# Fitting a minibinder to a helix-turn-helix protein

The surface this binder covered was mostly helical, with leucines, isoleucines and valines lying among aromatic rings and a few charged side chains. It belonged to a helix-turn-helix domain-containing protein from Trichococcus flocculiformis, and the binder was a three-helix design of 67 residues.

Target sequence: METGKLVRAIRLNKKLKAKDVYTDILTRPASIRFERGESDTTTERLFLILQRLNISLDEFYFLYYNSRENPLFQILDELVRVHKLSDGESLLILERGFSAQYEKTSYLGYLHYACIARLLATTYVELPYPKKQVEIILDYLFQIQS

Starting binder: MSRRRLSPEERARRRAEYDRLLEEYRGYDFADFVELQRRSPFPPSNHPAFFLLAAEASARRAREAAA

Predicted complex (target, then binder):
Amino acid sequence: METGKLVRAIRLNKKLKAKDVYTDILTRPASIRFERGESDTTTERLFLILQRLNISLDEFYFLYYNSRENPLFQILDELVRVHKLSDGESLLILERGFSAQYEKTSYLGYLHYACIARLLATTYVELPYPKKQVEIILDYLFQIQS
Amino acid sequence: MSRRRLSPEERARRRAEYDRLLEEYRGYDFADFVELQRRSPFPPSNHPAFFLLAAEASARRAREAAA
């Protein structure tokens, strides 16, 4: 998803008019092209636009990477669905898929999603607790949170 | 922003806090945690740590119910 399309979705969700967001930042033709995904804007203009939307940069960043209906909740909803079915084997299939995505992309989040899937699977199939995976993730996360 | 290395003492404090939260949420299922985050317009930075906690609490709850 391009930056301007996400800005439009947030603006409409908050029921803001284009003039409420873009006055003194983008001309009307430029704002239309921006929101259609036909052009981009500068970082400084984006920061001003986010202030008008009353949304933080980190919230926008997470939505930008995972937005098309928030990909994180797409992942979490699939985990919830399989968990509610008590389907340990499907949880292990999800774990393998996330591990493959981690190997392909090096995106650390997929390693964490794989651990989550395996941990849930211990509820339904005989598996050892994934102690090393959990400790690695917690050590990583604790270092970030300092 | 570079990551700083935690002292062994600080790491132990953060692990104890994680374990305390596990006990605080022992009655919750994984689905409850996902719903709590869905109601927030801004998930807690999308950190997998919250959902790791959720998965562990849910697994402990299920193991205790089966015993």

Every structure and binding effect described here was computed, not measured. Each mutant was built on the best design so far, called the baseline, and compared with it. All mutations were in the binder.

## 1. H47Q and A59L

This pair was likely a large improvement. In helix 3, A59 had only grazed target L119, T122 and T123, whereas leucine packed against target T123 and Y129. Position 47 stayed peripheral, and binder P48 gained contact with target Y140. Leucine's longer hydrophobic reach offered a plausible explanation, though neither mutation was tested alone. Both entered the baseline.

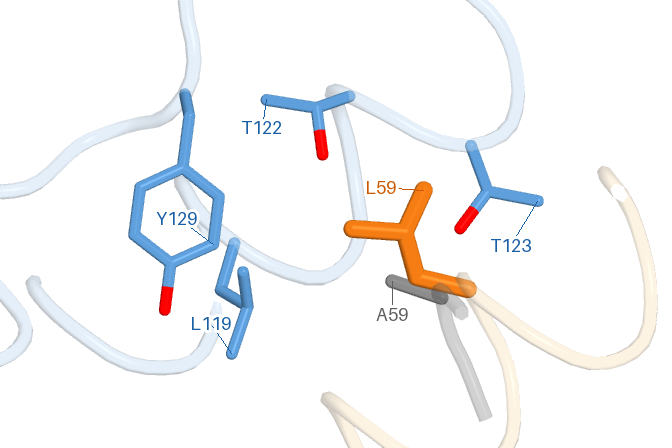
A59L, with the old side chain in gray, the new one in orange, and target L119, T122, T123 and Y129 in blue. These views use one predicted model apiece and draw its polar contacts as dashes; the text counts only contacts that most of the models share.

## 2. R14F, R38M and L52Y

This mutant's predicted binding fell far below the baseline's. Binder R14 lost its hydrogen bond to the backbone of target F142, and R38 its salt bridge with target D77. Tyrosine at 52 brought a bulky, polar-tipped ring among target I116, L119, V134 and I137. Any of the three could have hurt.

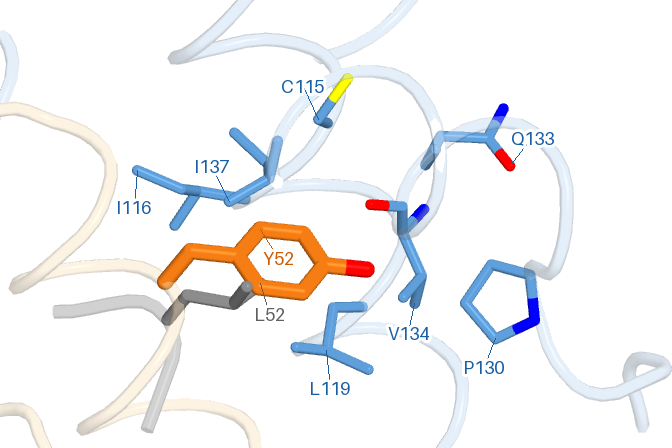
L52Y beside target C115, I116, L119, V134 and I137.

## 3. R3M, R14E and P43A

These mutations had essentially no effect on predicted binding. Position 14 let go of target F142, but the loop methionine settled against target I144, and binder P41 met target F62. Position 43 still skimmed target D58. Gains and losses may have cancelled, and the baseline stayed.

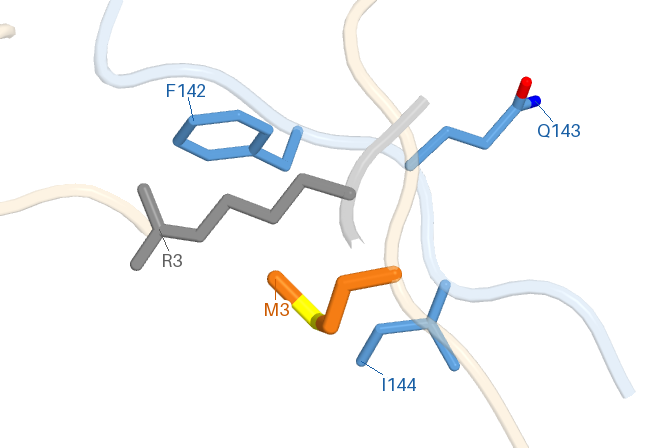
R3M near target F142, Q143 and I144, with the old binder laid onto the new pose.

## 4. L6K, F30H and F42V

Taken together, these appeared to strongly disfavor binding in the model. In helix 2, F30 had nestled among target L79, V80, H83, I116 and L120, while L6 and F42 made little or no contact. A smaller, more polar histidine might suit that greasy patch poorly, but the mutant could not be placed reliably, so its contacts were unknown.

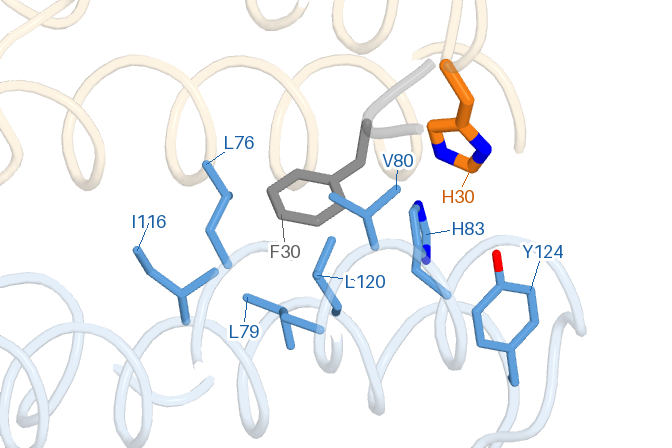
F30H with target L79, V80, H83, I116 and L120.

## 5. R14N, F30M and S58W

My read on this prediction: probably a large loss in affinity. The mutations removed the arginine that bonded to target F142, replaced the ring at 30 with a flexible chain, and put tryptophan where a small serine had brushed target H83. No trustworthy arrangement of the complex emerged, leaving the cause open.

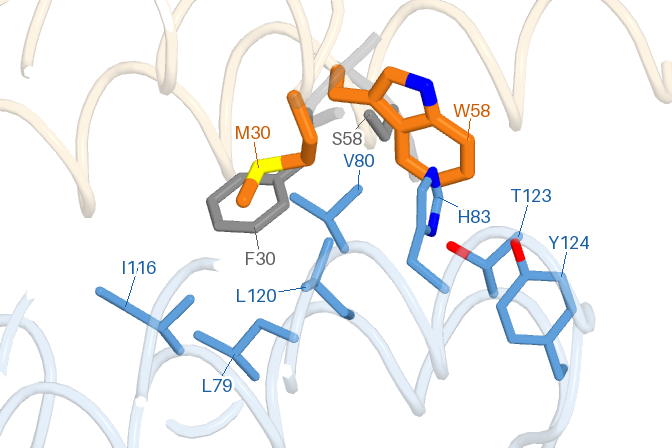
F30M and S58W with target V80, H83, L120, T123 and Y124.

## 6. Q37M and N46R

With these mutations made, the binder was expected to grip more loosely than the baseline. Methionine lay against target F73 as glutamine had, and position 46 still had no lasting partner. Binder V34 lost target F73, while P41 and P44 picked up target F62 and Y61, respectively. That exchange did not clearly explain the decline.

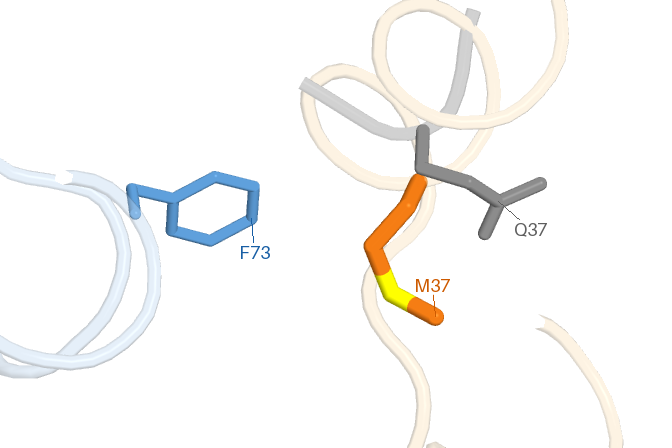
Q37M beside target F73.

## 7. R3K, R11L and F30Y

This trio was likely a major setback. R11L traded a salt bridge with target D139 for packing on target F142, while position 3 stayed marginal. Y30 lost target I116, and binder A31 and V34 lost target V80 and F73, respectively. The added hydroxyl may have unsettled helix 2, although the missing salt bridge could also have mattered.

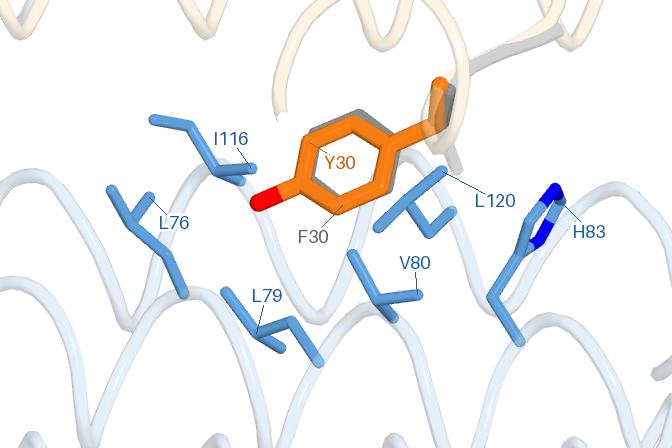
F30Y among target L76, L79, V80, H83, I116 and L120.

## 8. E56V and S58I

In predicted binding, this mutant badly underperformed the baseline. E56 had both packed against and hydrogen-bonded to target Y129; valine, whose side chain cannot form that bond, met target I137 instead. Position 58 moved its glancing contact from target H83 to L120 and T123. The whole binder shifted, suggesting a disturbance beyond one bond.

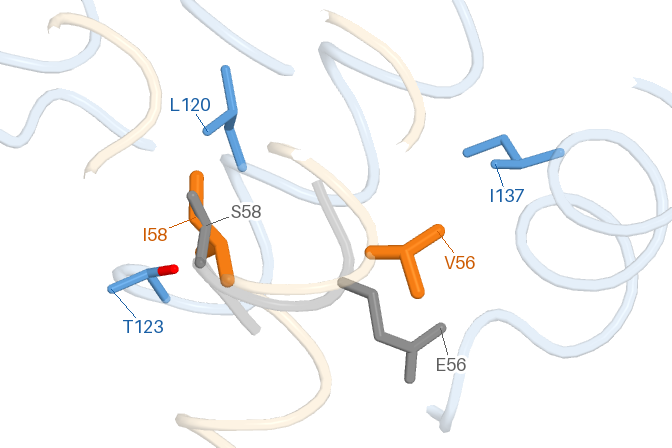
E56V and S58I near target L120, T123 and I137, with the old binder laid onto the new pose.

## 9. R15A and E56I

These mutations weakened predicted binding. Isoleucine rested on target L119 instead of bonding to Y129, and position 15 lost its faint contacts. The binder shifted again, and a new salt bridge between its R14 and target D139 apparently could not compensate.

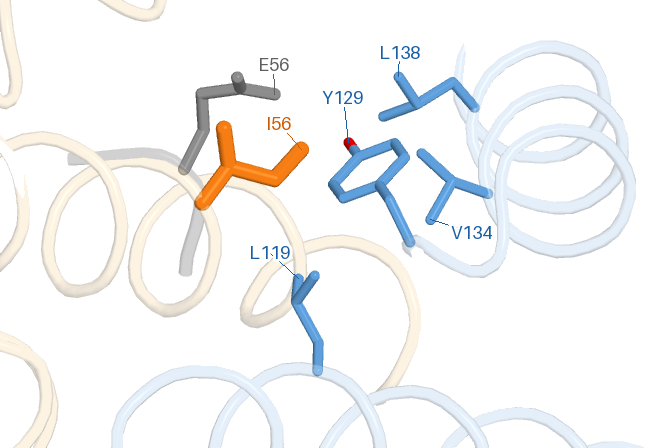
E56I near target L119, Y129, V134 and L138, with the old binder overlaid on the new pose.

## 10. P44F, P48F and F51I

As a set, these helix 3 mutations appeared to count heavily against computed binding. Position 44 left target F73. F48 kept target H112 but exchanged I137 and Y140 for G109 and Y113, while I51 kept target L76 and swapped Y113 for I116. Removing two rigid prolines may also have altered the start of the helix.

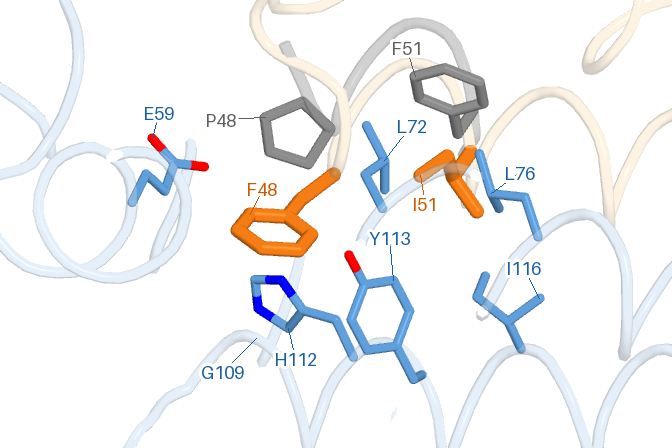
P48F and F51I near target L76, G109, H112, Y113 and I116, with the old binder overlaid on the new pose.

## 11. Y18F and A31Y

I read this pair as a probable large drop in predicted affinity. Position 18 still lay against target L138, and position 31 against target V80 and K84. Binder V34 lost target F73, so the much larger tyrosine may have nudged helix 2, but the contacts hardly explained so steep a fall.

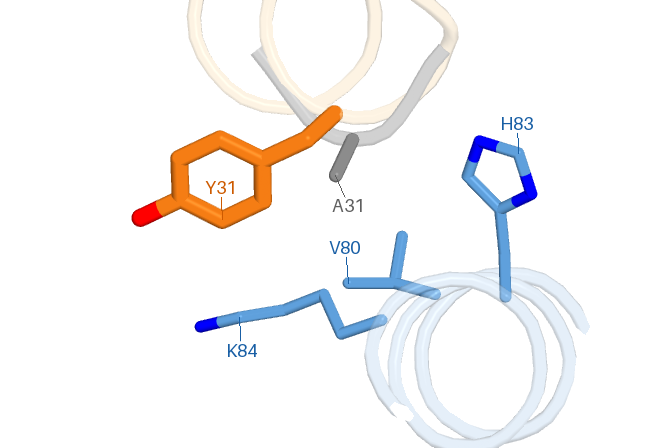
A31Y beside target V80, H83 and K84.

## 12. E17F and R63T

Once these were made, the modelled grip was looser than the baseline's. E17 had merely brushed target F142, and neither new residue held a stable contact. Binder P48 lost target Y140. The cause was unclear, though replacing charged, helix-friendly residues might have affected the binder itself.

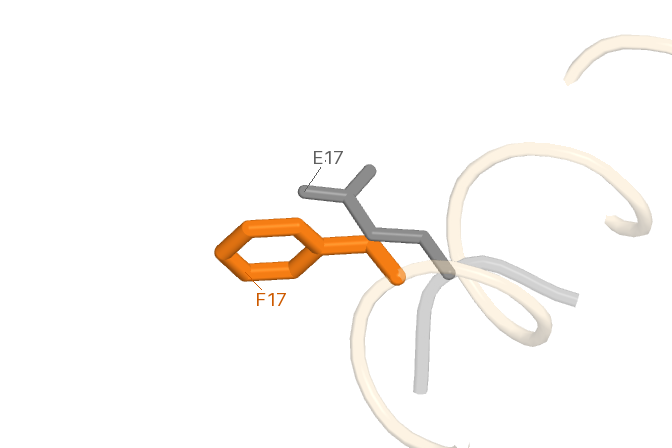
E17F, with the old binder laid onto the new pose and no target residue close enough to draw.

## 13. S2A, F42Y and E56D

This combination was likely a setback. The shorter aspartate preserved the hydrogen bond to target Y129 and added packing on target L119, while positions 2 and 42 made little or no contact. New hydrogen bonds appeared elsewhere, but binder P48 lost target Y140. Keeping the Y129 bond was evidently no guarantee.

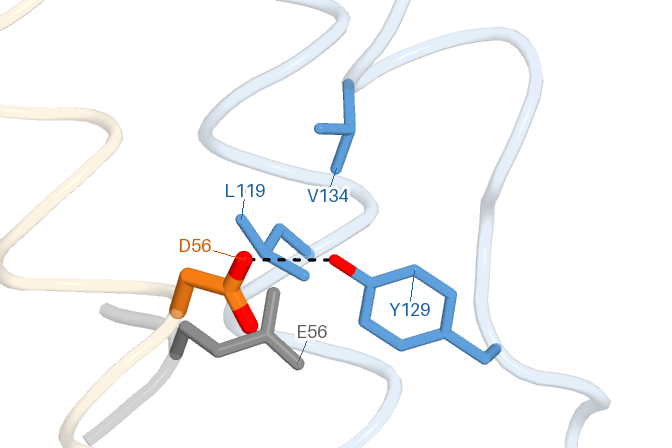
E56D with target L119, Y129 and V134.

## 14. S2T, P43R and L52R

This mutant's computed binding trailed far behind the baseline's. Arginine at 52 hydrogen-bonded to target H112 and kept I137, but gave up target I116, L119 and V134. The other two positions lost only fleeting contacts. As with tyrosine earlier, a larger, more polar residue probably fitted leucine's hydrophobic site poorly.

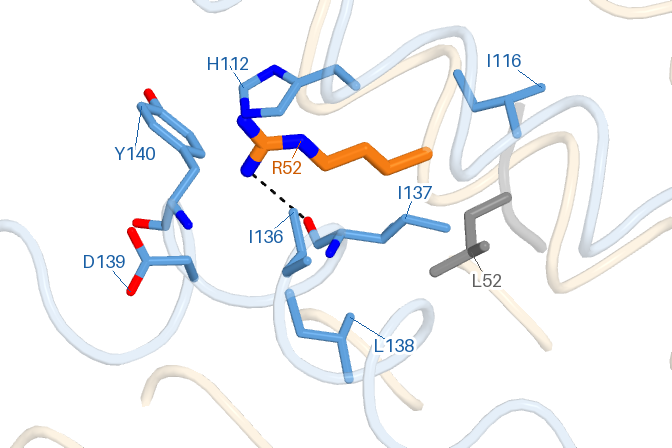
L52R with target H112, I116, I137 and Y140.

## 15. S2A and L59I

These mutations reduced predicted binding. Position 2 remained at the fringe, while I59 packed on target L119 instead of T123 and Y129. Isoleucine branches closer to the backbone than leucine, so shape may have mattered as well as hydrophobicity.

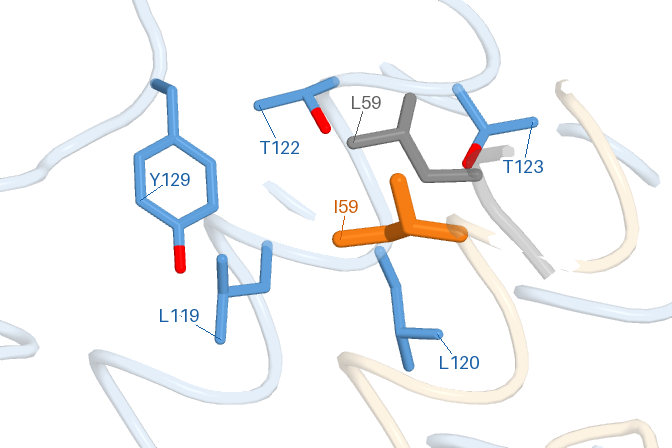
L59I with target L119, T122, T123 and Y129.

## 16. S2A, F30Y and F42L

Taken as a group, these appeared to sharply disfavor modelled binding. Y30 kept all of phenylalanine's partners this time, and positions 2 and 42 stayed largely uninvolved. However, binder A31 again lost target V80, and P48 lost target Y140. The repeat at A31 hinted that the hydroxyl was hard to accommodate.

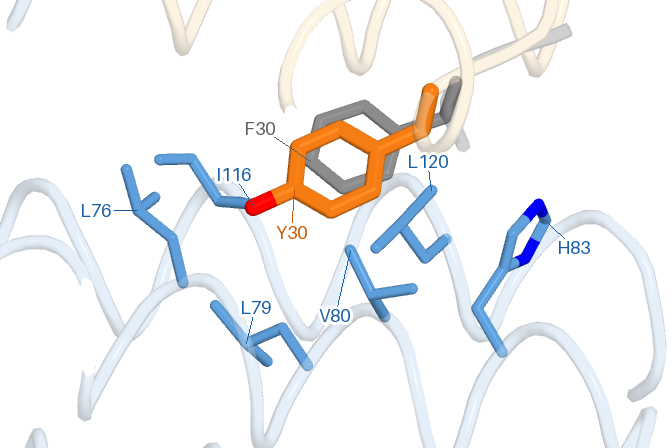
F30Y with target L76, L79, V80, H83, I116 and L120.

## 17. Q37M, N46R and A54G

My read on these three: probably a gain in predicted affinity. M37 stayed against target F73, and R46 grazed target L141 and Q145. Binder R15 and P41 gained packing on target L138 and F62, respectively, while P48 lost target Y140.

Only A54G separated this design from mutant 6, so glycine made the difference in this background. Neither residue at 54 held a steady target contact, which suggested an indirect effect, perhaps on how the helices settled together. All three mutations were kept.

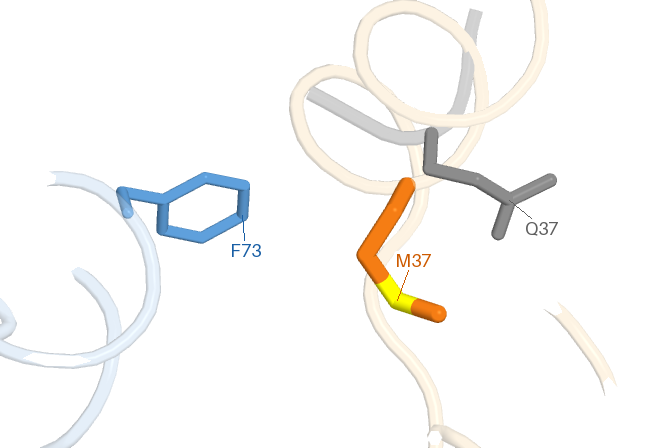
Q37M next to target F73.

## What this target wants

Mutant 17 was the best design overall. It carried Q37M, N46R, H47Q, A54G and A59L, had a confidently modelled interface, and was predicted to bind far better than the start.

Final binder: MSRRRLSPEERARRRAEYDRLLEEYRGYDFADFVELMRRSPFPPSRQPAFFLLGAEASLRRAREAAA

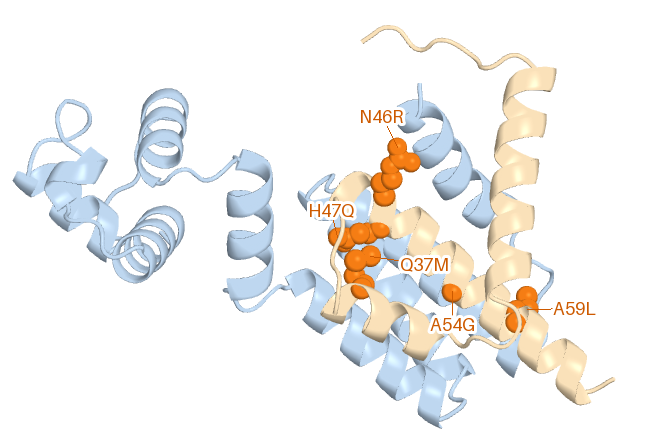
The final complex, with the target in pale blue, the binder in pale orange, and side chains that differ from the start as orange spheres.

The predictions favored a closely fitted hydrophobic center: phenylalanine at binder position 30 against target L79, V80, I116 and L120; leucine at 52 against target L119, V134, I137 and L138; and leucine at 59 against target T123 and Y129. The best design also kept a small alanine at 31, prolines at 44 and 48, and an aromatic ring at 51. Methionine at 37 and arginine at 46 were favored only alongside glycine at 54.

Around that center, the preferred design retained polar links: binder E56 to target Y129, R11 to target E135 and D139, and R38 to target D77. Binder R14 bonded to the backbone of target F142, but seemed replaceable in one combination.

The predictions argued against replacing F30, even with tyrosine, putting large polar residues at 52, shortening E56 or making it hydrophobic, and using isoleucine at 59. Each of those changes came with other mutations, so the warnings were firmest at positions 30, 52 and 56, where several mutants agreed.